Scientist: The target is the late promoter transcription accessory protein.

Target sequence: MSDGQIAQVLTPDSFSEMVLMRAQTTKESLLETMASVCEEYDIEESKIRKMITPPLLSRLTAECADARLLKGELKSKKIL

Starting minibinder sequence: PLRFIIRIFRIMREIAEELIEIRGDRPMAISDKREIKRVANRYRDNPDAREHLEEILRAKTYRELYDALKKAIEELEALN

All structures and outcomes here are computed predictions, and none has been measured in an experiment.

The first round changes A to S at binder position 29, a loop residue with no steady target contact. What happens?

Colleague: The variant performs about the same in silico, so the starting sequence remains the working design. S29 only grazes target T61 and A62, and binder S31 loses its hydrogen bond to the T61 backbone.

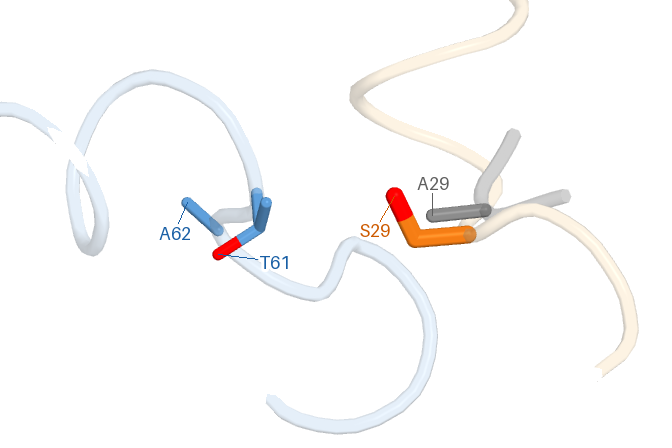
A to S at position 29 near target T61 and A62, with the old side chain gray, the new one orange and target residues blue. Dashes in these pictures mark polar contacts in a single prediction; the description keeps to bonds found in a majority of the models.

Scientist: Next is I to S at position 11, in the binder's first helix. The isoleucine rests against target M34, A35, E45 and I48.

Colleague: That is predicted to destabilize the complex severely, and I11 stays. No reliable binding arrangement emerges. A small polar serine probably cannot cover this largely nonpolar patch.

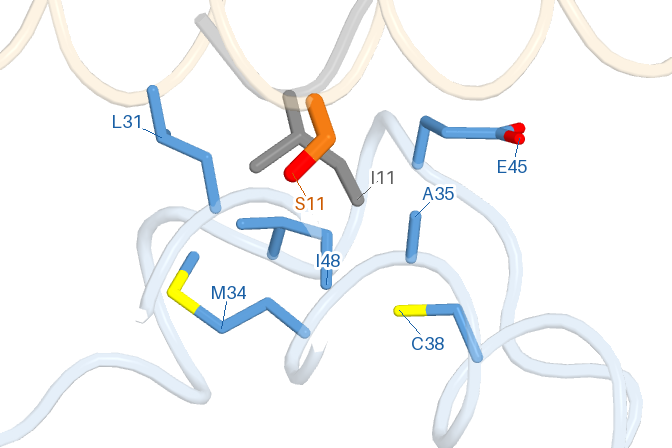
I to S at position 11, overlaid on the earlier pose, with target M34, A35, E45 and I48.

Scientist: What about R to E at position 3? That first-helix arginine has no lasting contact with the target.

Colleague: Predicted binding hardly moves, so R3 stays. E3 finds no partner either, which may explain why the charge reversal is tolerated. Elsewhere, binder E14 takes over from R7 in packing against target E45, and binder Y43 settles against target E32.

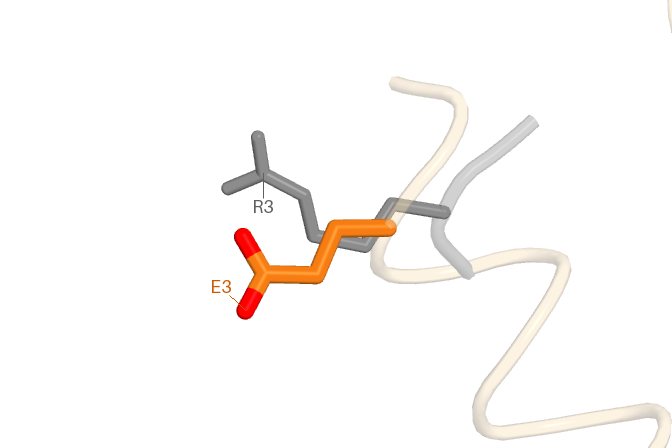
R to E at position 3, with no target residue close enough to be drawn.

Scientist: In the second helix, Y to E at position 43 replaces a tyrosine that just brushes target E32.

Colleague: It comes out level in silico and is not kept. E43 makes no steady contact. Binder A29 gains packing with target T61, while binder F4 and V39 lose theirs with target S36 and L31, respectively. The tyrosine seems dispensable here.

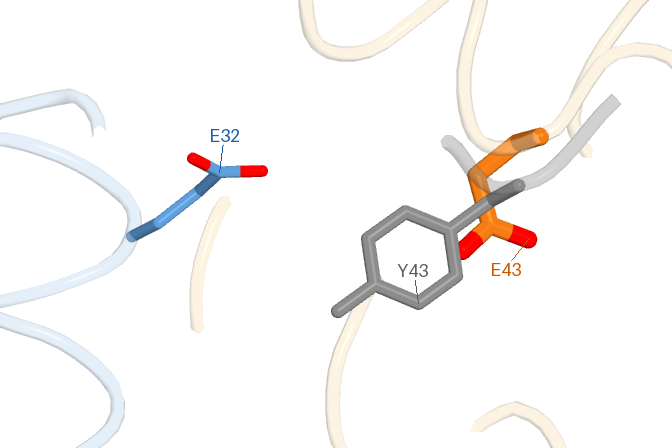
Y to E at position 43, beside target E32.

Scientist: The next round pairs R to N at position 10 with I to E at position 15. In the first helix, R10 forms a salt bridge with target E45, and I15 lies against target M34, I52 and L60.

Colleague: The pair underperforms in silico and is dropped, with no dependable pose to inspect. Losing a salt bridge could hurt, as could burying a charge among nonpolar side chains, but this round cannot separate them.

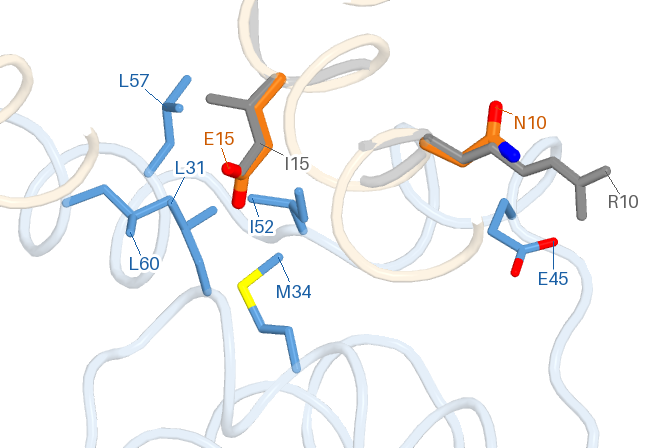
R to N at position 10 and I to E at position 15, overlaid on the earlier pose, with target M34, E45, I52 and L60.

Scientist: How does F to I at position 4 fare? The ring sits early in the first helix, against target A35 and S36.

Colleague: It is expected to bind about as well, and F4 stays. I4 makes only glancing contact with target E39, so the ring's packing appears not to be essential.

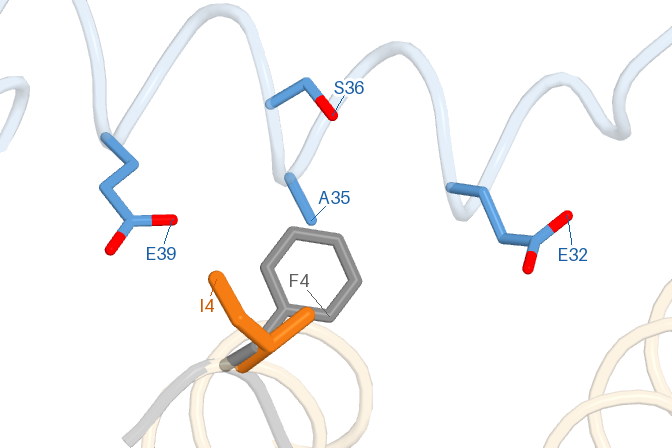
F to I at position 4, with target A35, S36 and E39.

Scientist: Now I to N at position 15 on its own, again replacing the side chain that meets target M34, I52 and L60.

Colleague: This is expected to be a weaker binder, so it is set aside. The variant cannot be placed on the target with confidence. Asparagine is uncharged, which suggests that polarity alone is enough to suit this oily patch poorly.

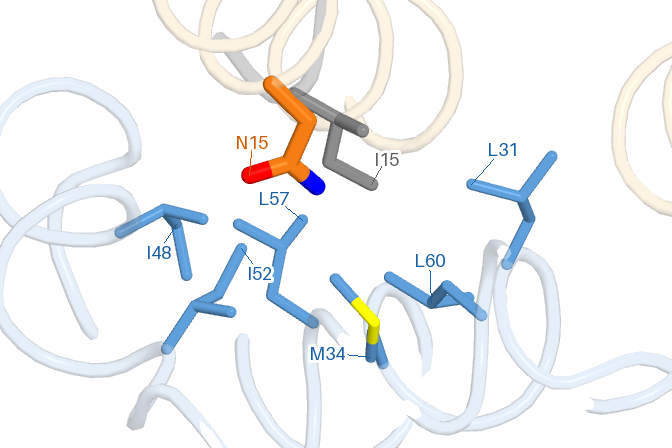
I to N at position 15, overlaid on the earlier pose, with target M34, I52 and L60.

Scientist: Then comes S to G at position 31, near the start of the second helix. The serine hydrogen-bonds to the backbone of target T61.

Colleague: Glycine outperforms serine in silico and enters the working design. G31 makes a backbone-to-backbone hydrogen bond with T61, although binder I15 loses contact with target L60. Having no side chain may let the two main chains approach more comfortably.

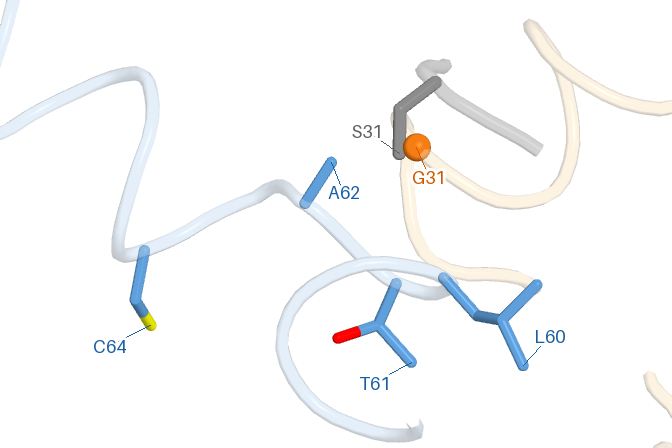
S to G at position 31, with target L60, T61 and A62.

Scientist: On that background, F to I at position 4 comes with R to M at position 23. F4 leans on target A35 and S36, while R23, late in the first helix, skims target T61.

Colleague: Together they are predicted to destabilize the complex, and neither is kept. There is no trustworthy pose. Since I4 is tolerated alone, suspicion falls on M23, though that comparison comes from a design without G31.

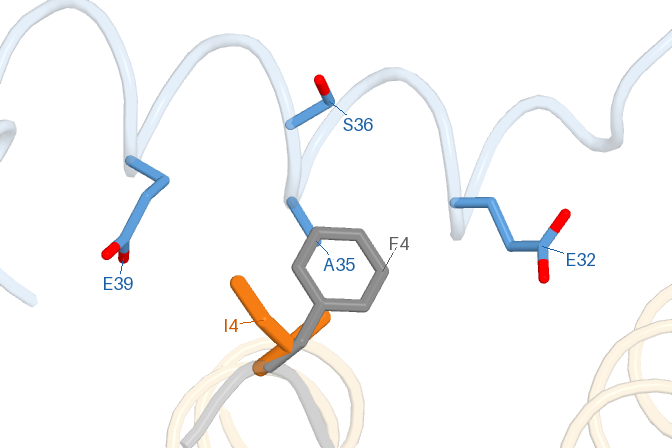
F to I at position 4, with target E32, A35, S36 and E39.

Scientist: What about E to D at position 14 with Y to K at position 43? In the working design, first-helix E14 lies against target S46 and R49, and Y43 hydrogen-bonds to target E32.

Colleague: That variant underperforms by a wide margin in silico and is discarded. Its placement is uncertain. The shorter aspartate might not reach its partners, but the lysine could also contribute.

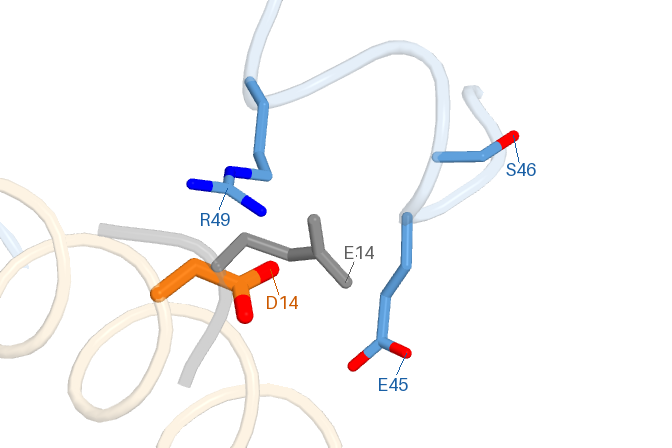
E to D at position 14, with target E45, S46 and R49.

Scientist: And E to N at position 14 alone, replacing the same glutamate next to target S46 and R49?

Colleague: A much weaker binder is expected, again without a reliable pose, so E14 stays. Asparagine and aspartate are both shorter than glutamate, so reach plausibly matters. Losing the negative charge near target R49 may add to the cost here.

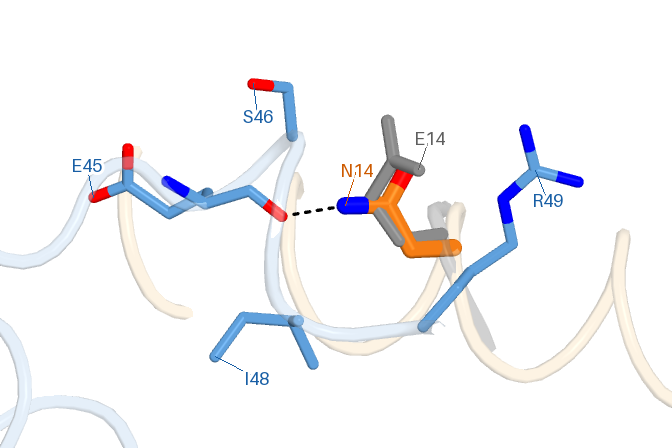
E to N at position 14, with target E45, S46, I48 and R49.

Scientist: Next is D to A at position 32, in the second helix, where the aspartate touches target T61.

Colleague: The change is predicted to stabilize the complex and is carried forward with G31. The A32 backbone hydrogen-bonds to the backbone of target L60. Removing a charge that is costly to shield from water probably helps the main chains meet.

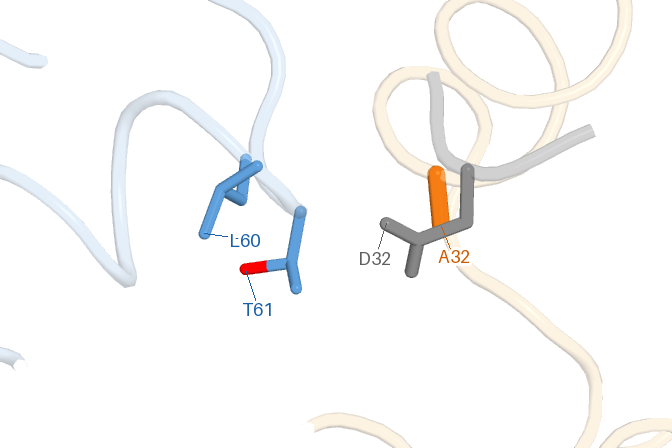
D to A at position 32, with target L60 and T61.

Scientist: Further along that helix, E to R at position 35 comes with R to N at position 38. E35 contacts target L30 and L31 and hydrogen-bonds to the L30 backbone. R38 contacts target S29 and bonds to the target's K27 backbone.

Colleague: In silico the pair underperforms badly and is not kept. No convincing complex emerges. Glutamate can accept a hydrogen bond from a backbone amide, which arginine's side chain cannot, and asparagine has less reach than arginine. Either loss, or both, could be responsible.

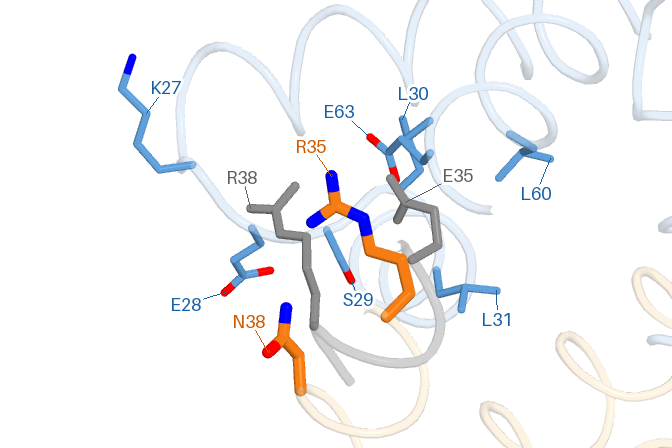
E to R at position 35 and R to N at position 38, with target K27, S29, L30 and L31.

Scientist: Another round combines I to L at position 8 with A to S at position 32. I8, in the first helix, touches target E32, and A32 has its backbone bond to target L60.

Colleague: This is expected to be a stronger binder, and both changes join the working design. L8 spreads across target L31, E32 and A35, while S32 keeps the backbone bond and also bonds to the L60 backbone through its hydroxyl. Either could account for the gain.

The surroundings shift too. Binder I11 reaches target C38, I22 replaces L19 against target L57, and I30 forms a backbone bond with target A62. Binder R7 and I15 lose contact with target A35 and I52, respectively.

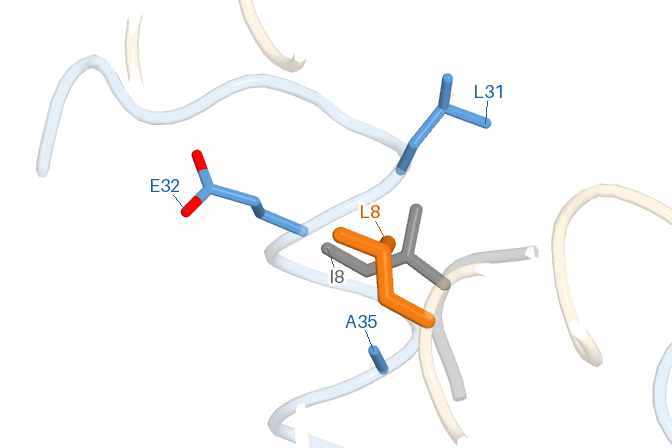
I to L at position 8, with target L31, E32 and A35.

Scientist: What does I to V at position 22 do? That first-helix isoleucine now rests on target L57.

Colleague: Predicted stability is essentially unchanged, and I22 stays. The shorter valine has no steady target contact, so the packing with L57 seems to contribute little.

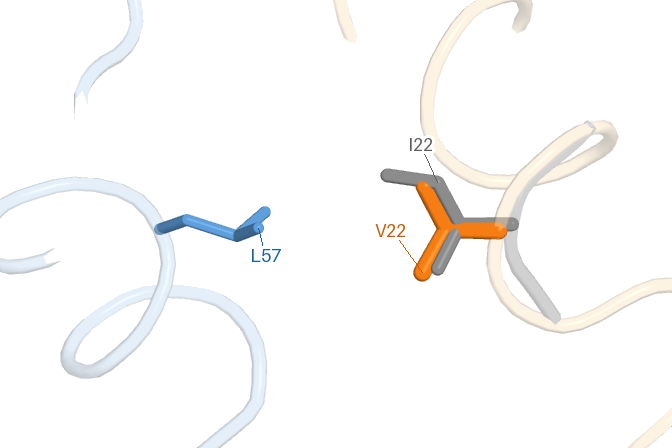
I to V at position 22, beside target L57.

Scientist: And I to V at position 15, where the isoleucine now packs against target M34?

Colleague: Valine outperforms isoleucine in silico and is kept. V15 still meets M34, while binder I11 gains packing with target I48 and binder R38 gains a hydrogen bond to the backbone of target E28. A smaller side chain may let its neighbors settle closer while staying nonpolar, unlike asparagine or glutamate.

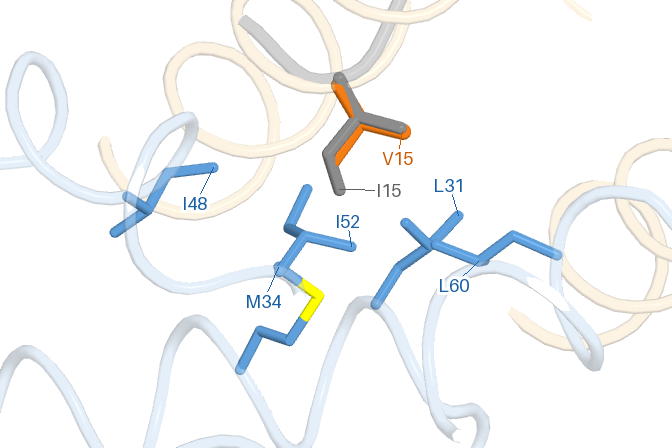
I to V at position 15, with target M34, I48, I52 and L60.

Scientist: Next, I to E at position 30, at the start of the second helix. I30 touches target E63 and shares a backbone hydrogen bond with target A62.

Colleague: The two are about even in silico, so I30 remains. E30 preserves both contacts, suggesting that this position works mainly through its backbone.

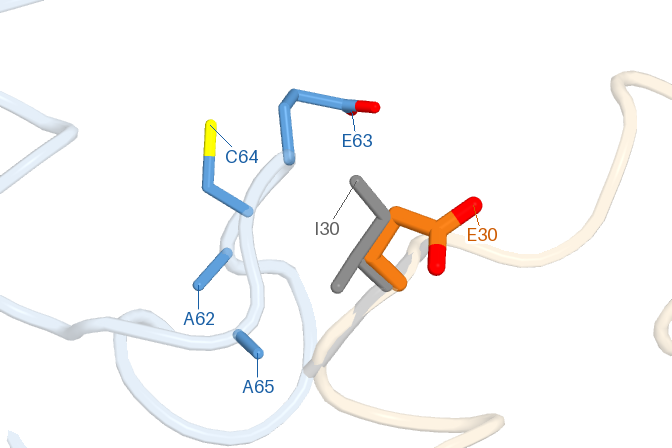
I to E at position 30, with target A62 and E63.

Scientist: What about A to S at position 29 in the working design, where the loop alanine now lies against target T61?

Colleague: Expected binding is much the same, and A29 stays. S29 keeps the T61 contact and adds a hydrogen bond to the backbone of target L60. That bond may only repay the cost of taking the hydroxyl out of water.

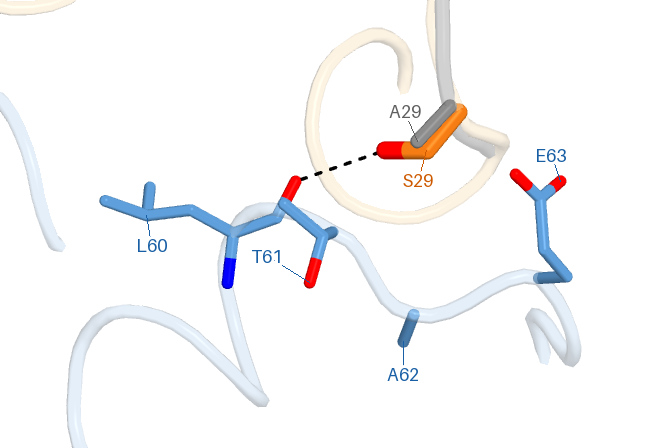
A to S at position 29, with target L60, T61 and A62.

Scientist: Which design comes out best overall?

Colleague: The one carrying L8, V15, G31 and S32, which far outperforms the starting design in silico.

Final sequence: PLRFIIRLFRIMREVAEELIEIRGDRPMAIGSKREIKRVANRYRDNPDAREHLEEILRAKTYRELYDALKKAIEELEALN

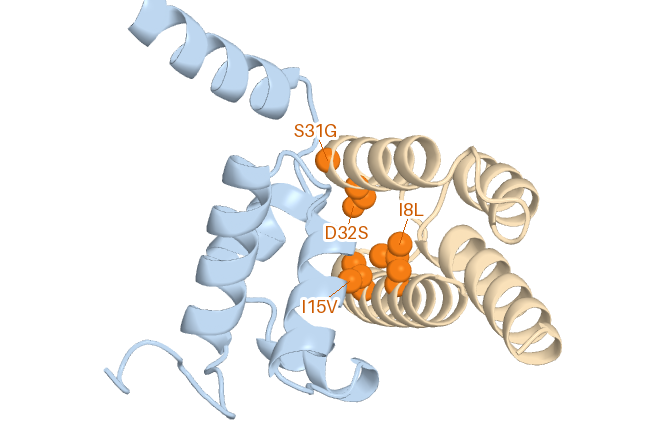
The whole final complex, with the target pale blue, the binder pale orange and side chains that differ from the start as orange spheres.

Scientist: So what does this target want from a binder?

Colleague: The predictions favor nonpolar side chains on the first helix, covering target L31, M34, A35, C38 and I48. Binder I11 is central, flanked by L8, M12 and a compact V15. Beside that patch they favor a full-length glutamate at position 14, and the modelled complex pairs binder E17 and E18 with target R49, and binder R7 with target E45.

At the start of the second helix, they favor small, uncharged residues at positions 31 and 32, where the binder hydrogen-bonds to the target backbone around L60 to A62. Further along, they favor keeping the E35 and R38 pair, whose long side chains reach the target backbone between K27 and L30.

They argue against polar replacements at binder positions 11 and 15, shortening E14, and an aspartate at 32. Positions 3, 4, 22, 29, 30 and 43 each tolerate a single substitution without predicted gain, so a contact won or lost at these edges need not alter expected binding.